The target is a DUF4440 domain-containing protein from Gammaproteobacteria.

Target sequence: MNAQTQSEQTLMELEREAYRRTMARDIAWMKALHAKDALMFSPGSEAKLASDVYDAALAQQPEQSRSESDSGAQTEGGQGNGGFFWEPVSAQVSASDDMGWVHGVITITDADGKQRHGKYVSVWVKENGQWKVAAEIRNNND

Starting nanobody, numbered sequentially along the chain: DVQLQESGGGLVQAGGSLRLSCAASGSLYDFFEVGWWRQAPGKEREFVARIILSDSTDLADSVKGRFTISIDSAENTLALQMNRLKPEDTAVYYCFARNFYDYWGQGTQVTVSS

Backbone model:
Amino acid sequence: MNAQTQSEQTLMELEREAYRRTMARDIAWMKALHAKDALMFSPGSEAKLASDVYDAALAQQPEQSRSESDSGAQTEGGQGNGGFFWEPVSAQVSASDDMGWVHGVITITDADGKQRHGKYVSVWVKENGQWKVAAEIRNNND
Amino acid sequence: DVQLQESGGGLVQAGGSLRLSCAASGSLYDFFEVGWWRQAPGKEREFVARIILSDSTDLADSVKGRFTISIDSAENTLALQMNRLKPEDTAVYYCFARNFYDYWGQGTQVTVSS
């Protein structure tokens, strides 16, 4: 398996792990996954530095994972029987094995169980031999 | 450091309308989810409406067709337009936002008289 193929598999797994870490509210891990000047592009807002987003979240008192479960705010299927999920579809890595991009899909489940969809792209670079997110953008299909 | 403040509650006759607003200290577009929940006396807090990933809207069955949720980007406020109100809509309404943490407002009382 060549370096590009190996790195494409690595990026796919990093995206899956990023979803798990986000759902687990592991903000320090998520911040560390992003390059120093990484940008987040959300619908309806100016581009923001990922570090600003994660530093703001780290400065706040987290609701405990057990307390969140005890409160019932997230009982029975996420956000009142709805939620969001994302997963990667494919990754492509440059011939020099130093930059890549992943595209993926977002599934939004409403309280009725109906699904709506979106998509995302993340752009990755190597920092000190480690893959880091440099930019990410998402939007909904509707 | 994120703070949510509701306004617009009050007493209204059945069939009437109210518009709730929630002001946020940070950009509402930075959250994965923003929305409204409500709690009637003696009942558990229940979902009313939300906006997911900045533009996908989700409403509880009991309010579909009567309530509309939106973000006013100029004012950075989350609004809930409530039309054709019923006594069953009587509750404390809470603004809610989620990124890596859950944030709740203090609540605003809505009372619908028959």
């Amino acid at each position: 398996m060549n370096a590009q193929t190996q790195s494409e598999q690595t990026l796919m797994e990093l995206e899956r792990e990023a979803y798990r870490r986000t759902m687990a509210r592991d903000i320090a891990w998520m911040k560390a996954l992003h390059a120093k000047d990484a940008l987040m592009f959300s619908p309806g807002s100016e581009a923001k530095l990922a570090s600003d987003v994660y530093d703001a979240a780290l400065a706040q008192q987290p609701e405990q994972s057990r307390s969140e479960s005890d409160s019932g705010a997230q009982t029975e299927g996420g956000q009142g029987n709805g939620g969001f999920f994302w997963e990667p579809v494919s990754a492509q890595v440059s011939a020099s094995d130093d930059m890549g991009w992943v595209h993926g899909v977002i599934t939004i489940t409403d309280a009725d169980g109906k699904q709506r969809h979106g998509k995302y792209v993340s752009v990755w670079v190597k920092e000190n031999g480690q893959w880091k997110v440099a930019a990410e953008i998402r939007n909904n299909n509707d | 450091d994120v703070q949510l403040q509701e306004s617009g509650g009050g007493l209204v006759q059945a069939g009437g309308s109210l518009r709730l607003s929630c002001a946020a200290s940070g950009s509402l577009y930075d959250f994965f989810e923003v929305g409204w929940w409500r709690q009637a006396p003696g009942k558990e807090r229940e979902f009313v409406a939300r906006i997911i990933l900045s533009d996908s809207t989700d409403l509880a069955d009991s309010v579909k067709g009567r309530f509309t949720i939106s973000i006013d980007s100029a004012e950075n406020t989350l609004a809930l337009q409530m039309n054709r109100l019923k006594p069953e809509d009587t509750a404390v309404y809470y603004c809610f936002a989620r990124n890596f943490y859950d944030y709740w407002g203090q609540g605003t009382q809505v009372t619908v008289s028959s």

All the structures and binding outcomes here come from computer prediction, and none has been measured.

## Step 1: F100E

Q: What does F100E do in the nanobody's CDR3?

A: It is predicted to impair binding. F100 rests against the target's T22, I27, Y54 and A57, and its backbone hydrogen-bonds to R25. With glutamate, the calculation finds no reliable way to dock the nanobody. A charged side chain probably suits this largely nonpolar patch poorly, even with an arginine nearby. F100 stays.

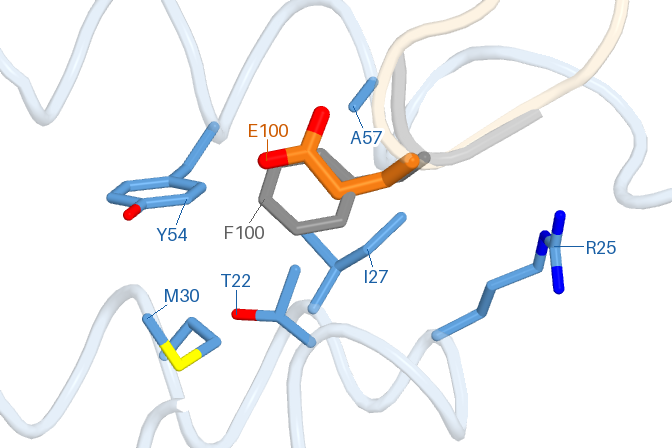
F100E overlaid on the parent pose near target T22, R25, I27, Y54 and A57, with the old side chain gray, the new one orange and target residues blue. Each close-up shows one of several predicted models, with close polar atoms joined by dashes; only those that persist from model to model count as bonds in the text.

## Step 2: S54N

Q: How does S54N fare in CDR2?

A: The swap is disfavored by the calculation. S54 lies against P43 in a target loop, and the asparagine version has no dependable pose. The larger amide may be hard to fit so close to the loop, so serine is kept.

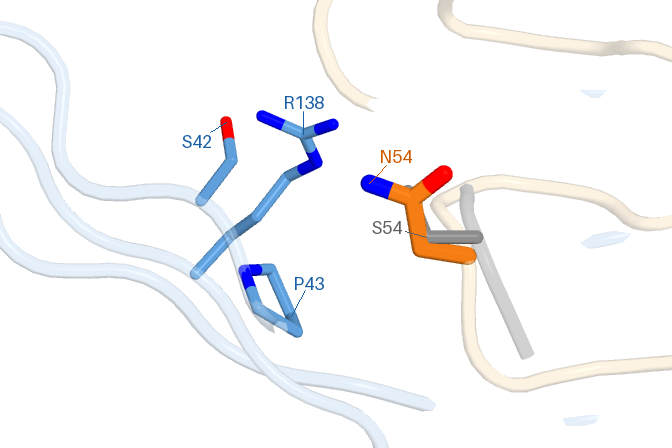
S54N beside target S42, P43 and R138.

## Step 3: D58H

Q: What happens with D58H, farther along CDR2?

A: It is predicted to weaken binding. The nanobody's D58 hydrogen-bonds to the backbone of target A111 and touches D110, despite their shared negative charge. Histidine would ease that repulsion, yet it leaves the docking uncertain. The aspartate's hydrogen bond may be worth more than the repulsion costs, and D58 remains.

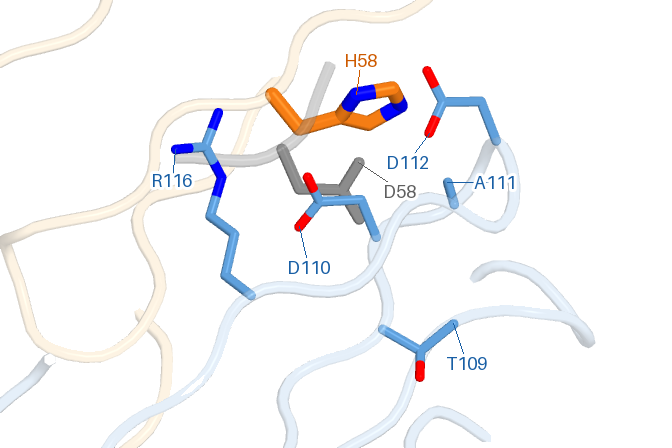
D58H near target D110, A111 and D112.

## Step 4: D55S

Q: What is the effect of D55S, also in CDR2?

A: Binding is predicted to diminish. D55 touches and hydrogen-bonds to N140 on a target strand, whereas the serine variant cannot be placed with confidence. Serine can form hydrogen bonds too, but it may be too short to stand in here. The swap is dropped.

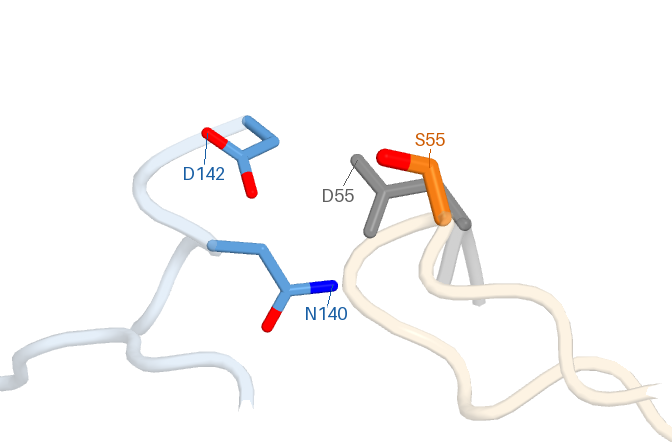
D55S overlaid on the parent pose, with target N140 and D142.

## Step 5: T57P

Q: How does CDR2 respond to T57P?

A: The swap is predicted to improve binding. T57 makes a backbone hydrogen bond to target R116. Proline has no persistent target contact in this model, and the neighboring S56 takes over the bond to R116. Elsewhere, the nanobody's R50 loses its hydrogen bond to the backbone of target T109, and its S54 leaves P43.

These contacts alone do not explain the gain. Proline restricts the backbone, so it may hold CDR2 in a useful shape. T57P joins the parent sequence.

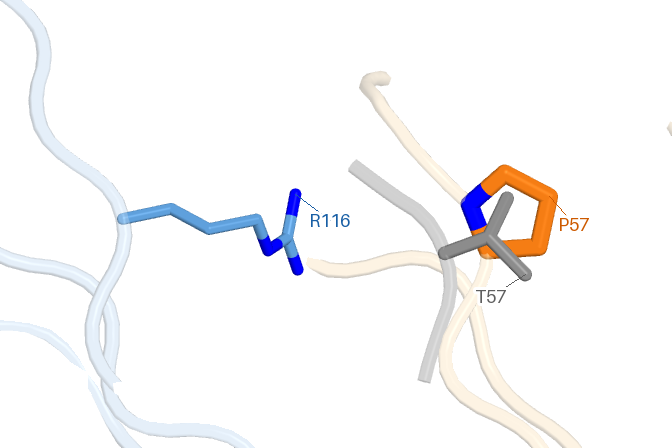
T57P beside target R116.

## Step 6: D58P

Q: What does D58P do, next door in CDR2?

A: It is predicted to impair binding sharply. D58 still touches target D110 and bonds to the A111 backbone in the parent, but the variant has no trustworthy pose. Proline cannot supply that side-chain hydrogen bond, and consecutive prolines may also strain the loop. D58 is retained.

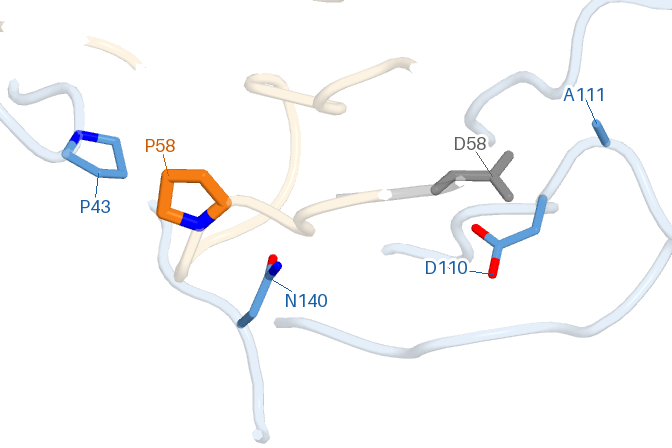
D58P overlaid on the parent pose, near target D110 and A111.

## Step 7: Y101F

Q: What comes of Y101F in CDR3?

A: The calculation strongly disfavors it. Y101 lies against the target's I27, Q60 and P62. Phenylalanine keeps the ring and removes only the hydroxyl, yet no clear binding arrangement emerges. That hydroxyl has no hydrogen bond to the target in this parent, so the contacts leave the result unexplained. Tyrosine stays.

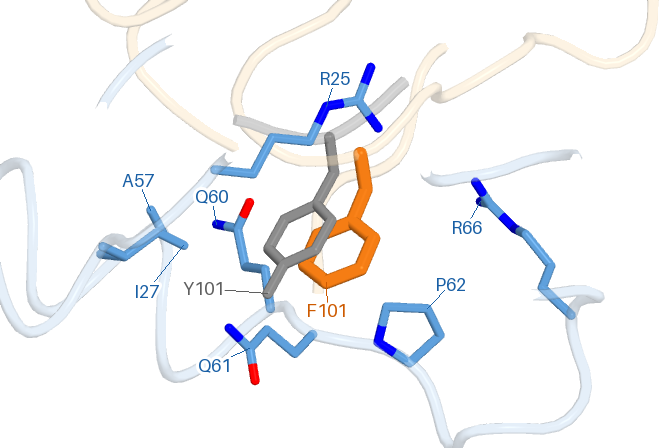
Y101F among target I27, Q60, Q61 and P62.

## Step 8: D58S

Q: How does D58S play out in CDR2?

A: It is predicted to weaken binding greatly, and the pose becomes uncertain. Serine is small, polar and free of any charge conflict with target D110, but it may not reach the A111 backbone as aspartate does. With histidine and proline also disfavored, the position seems to depend on aspartate's particular geometry. The parent sequence is unchanged.

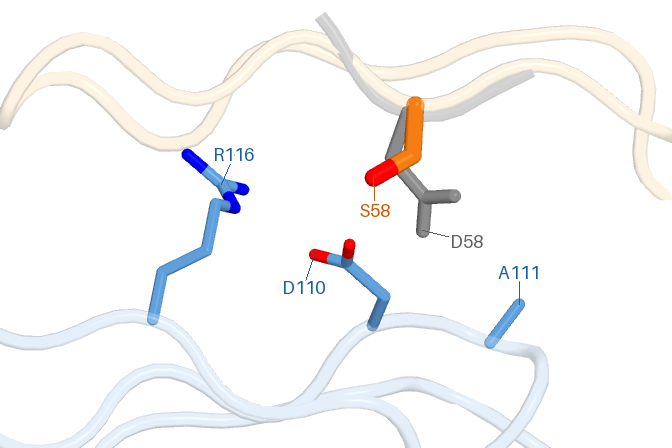
D58S overlaid on the parent pose, with target D110, A111 and R116.

## Step 9: Y29F

Q: What does Y29F change in CDR1?

A: It is predicted to boost binding. Y29 sits against target G44 and S45, and phenylalanine keeps both while also reaching P43. The nanobody's I52 now touches target G83, and its D55 touches I108. Meanwhile its R50 leaves target G82, and its D102 loses a salt bridge to R25.

Tyrosine's hydroxyl has no hydrogen-bond partner on the target, so a purely nonpolar side chain may settle against this loop more easily. Y29F is carried forward.

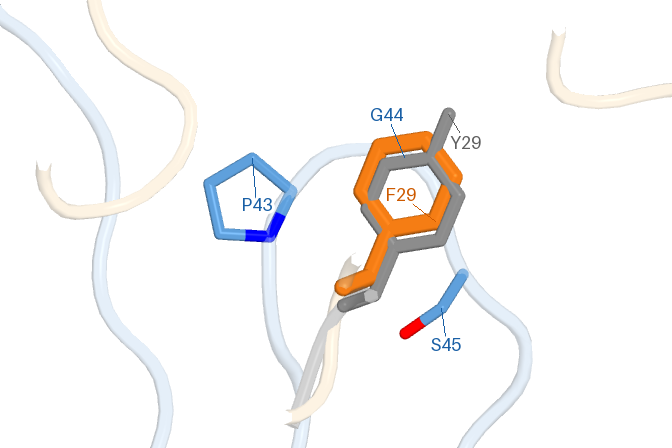
Y29F against target P43, G44 and S45.

## Step 10: Y101F

Q: How does Y101F in CDR3 fare on the updated parent sequence?

A: Once again, it is predicted to diminish binding severely. Y101 now touches target I27, Q61 and P62 and hydrogen-bonds to Q61, while the variant lacks a credible pose. Losing that bond is a tempting explanation, but the same swap does badly in step 7, where the bond is absent. Y101 is kept.

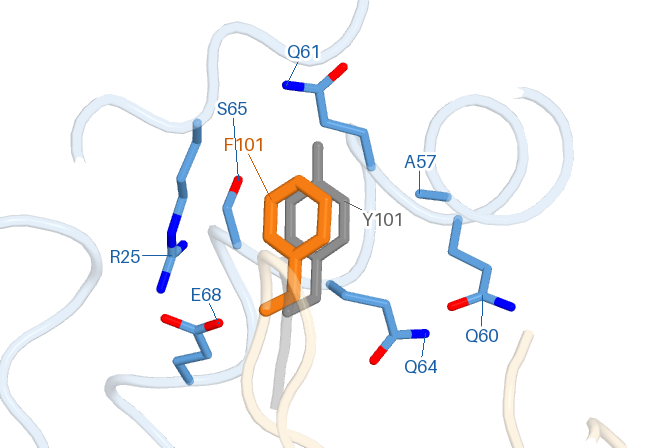
Y101F near target R25, Q60, Q61 and S65.

## Step 11: F32V

Q: What follows from F32V in CDR1?

A: The swap is heavily disfavored by the calculation. F32 nestles against target T22 and F84, and with valine the nanobody's placement is unresolved. Valine is hydrophobic too, but probably too short to span the space between the helix carrying T22 and the strand carrying F84. F32 stays.

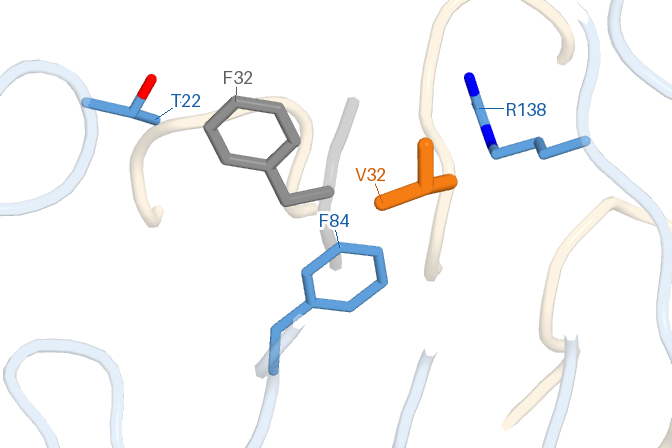
F32V with target T22, F84 and R138.

## Step 12: L53Y

Q: What is the result of L53Y in CDR2?

A: Binding is predicted to weaken substantially. L53 fits against the target's strand residues F84, I108 and R138, and its backbone hydrogen-bonds to R138. Tyrosine yields no convincing complex. Its long, rigid side chain may crowd a space that suits leucine, and the swap is discarded.

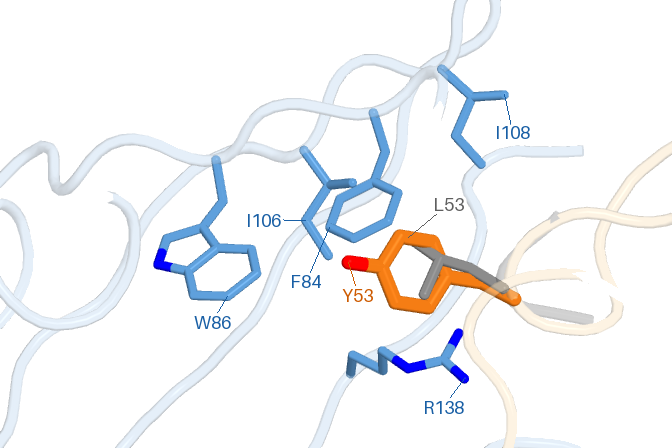
L53Y overlaid on the parent pose, among target F84, I106, I108 and R138.

## Step 13: Y101G

Q: What does Y101G do to CDR3?

A: It is predicted to leave binding about the same. Tyrosine's contacts with target I27, Q61 and P62 disappear, along with its hydrogen bond to Q61, and glycine only grazes R25. The nanobody's D102 regains its salt bridge with target R25, while its Y103 loses a hydrogen bond to Q60.

The restored salt bridge may offset the losses. Evidently the model needs neither the ring nor the hydroxyl, though why it tolerates glycine and rejects phenylalanine is unclear. The parent sequence keeps Y101.

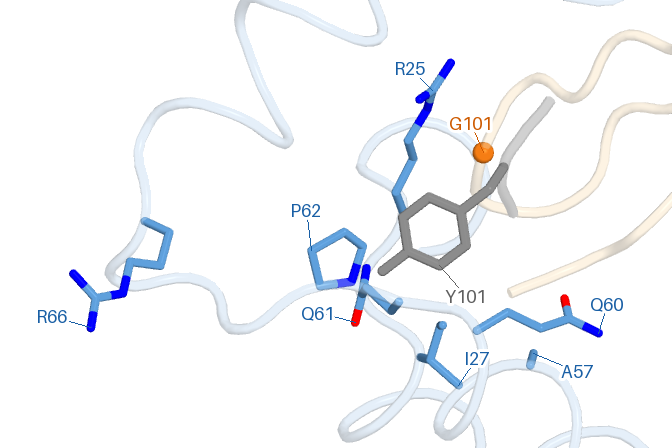
Y101G near target R25, I27, Q61 and P62.

## Step 14: F100I

Q: How does CDR3 take F100I?

A: The swap is predicted to impair binding markedly. F100 contacts target T22, R25, I27, Y54 and A57, with its backbone bonded to R25. Isoleucine preserves the nonpolar character but gives no settled pose. Together with F100E, this suggests that the site wants the size and flat shape of an aromatic ring. F100 remains.

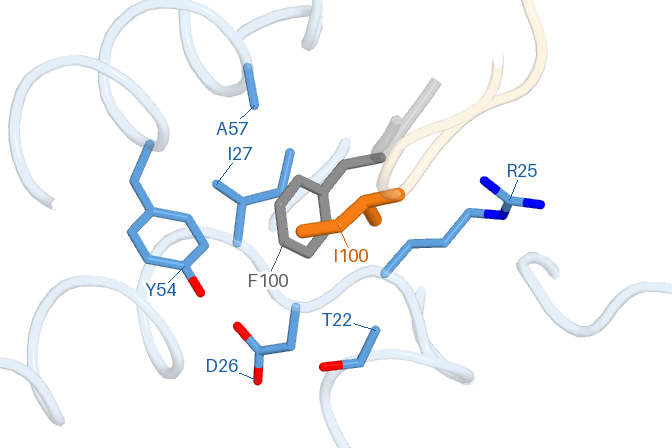
F100I among target T22, R25, I27, Y54 and A57.

## Step 15: L53N

Q: What about L53N in CDR2?

A: It is strongly disfavored by the calculation, which cannot position the variant reliably. Asparagine is close to leucine in size, but it would bring a polar amide up to target F84 and I108. Taken with L53Y, this points to a need for both moderate size and nonpolar character. Leucine is retained.

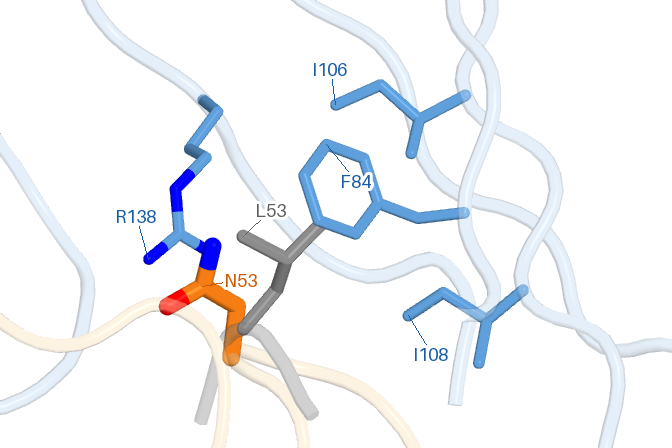
L53N overlaid on the parent pose, with target F84, I106, I108 and R138.

## Step 16: F29I

Q: What happens in CDR1 with F29I?

A: It is predicted to strengthen binding. F29 covers target P43, G44 and S45, whereas isoleucine touches only S45. CDR3 shifts as well: Y101 trades target I27 for R25, Y103 moves its hydrogen bond to the backbone of Q60, and R98 is no longer close to the like-charged R25.

Position 29 evidently needs no aromatic ring. A smaller nonpolar side chain may let the whole nanobody seat better, with less repulsion at CDR3. F29I enters the parent sequence.

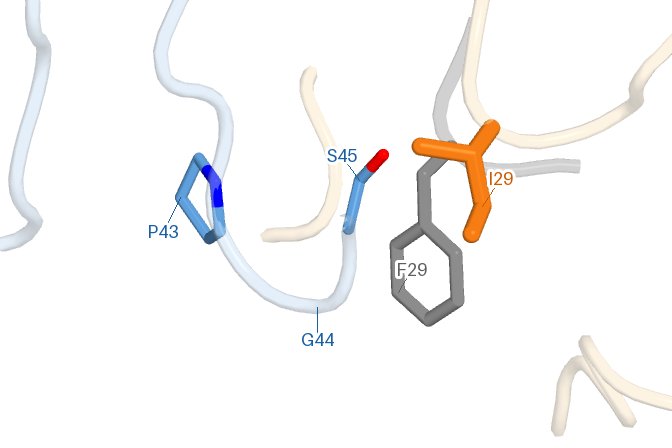
F29I beside target P43, G44 and S45.

## Step 17: S56F

Q: What does S56F bring to CDR2?

A: The swap is favored by the calculation. S56 offers just a backbone hydrogen bond to target R116, while phenylalanine spreads across I108, R116, H117 and N140. The nanobody's S54 gains a hydrogen bond to the backbone of target P43, its D55 touches P43, and its I29 reaches G44. In exchange, its I52 leaves target G83, and its L53 and D55 leave I108.

The ring probably helps by burying strand surface that serine is too small to cover. S56F is kept.

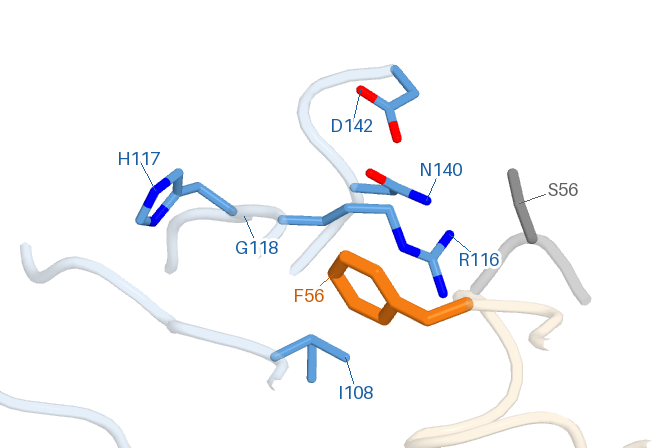
S56F against target I108, R116, H117 and N140.

## What this target wants

The best design carries Y29I/S56F/T57P. It is predicted to bind far better than the starting nanobody, and its interface is modelled with confidence.

Final sequence: DVQLQESGGGLVQAGGSLRLSCAASGSLIDFFEVGWWRQAPGKEREFVARIILSDFPDLADSVKGRFTISIDSAENTLALQMNRLKPEDTAVYYCFARNFYDYWGQGTQVTVSS

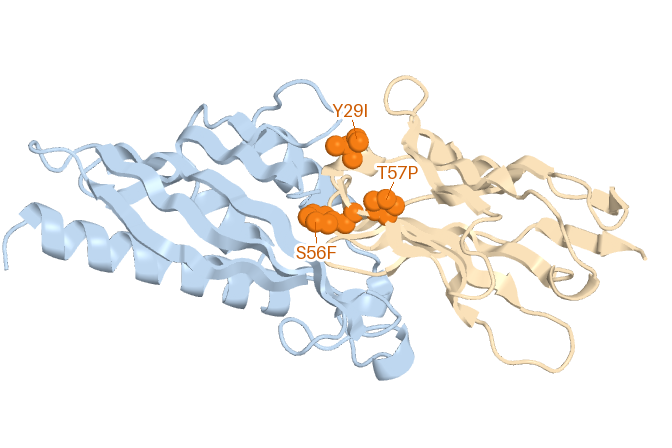
The final complex, with the target pale blue, the nanobody pale orange and the changed side chains as orange spheres.

The predictions favor a core of well-fitted nonpolar side chains on the nanobody. F100 sits among target T22, I27, Y54 and A57, and F32 spans T22 and F84; both appear to need their rings. L53 suits the surface at target F84 and R138, and F56 covers the strands around I108 and H117. At nanobody position 29, beside target G44 and S45, isoleucine is preferred to phenylalanine, and phenylalanine to tyrosine.

Around this core, the predictions favor proline at CDR2 position 57, perhaps for loop shape, and short polar side chains that make hydrogen bonds. S54 bonds to the backbone of target P43, D55 engages N140, and D58 bonds to the A111 backbone despite the nearby D110. The nanobody's D30 and K64 add salt bridges to target K48 and D112, though neither is tested by a swap.

The calculation argues against glutamate or isoleucine at nanobody position 100, valine at 32, and bulky or polar replacements for L53. It also disfavors S54N, D55S and every replacement tried for D58. At position 101 it accepts tyrosine or glycine but disfavors phenylalanine, so even a conservative-looking swap can carry a large predicted cost.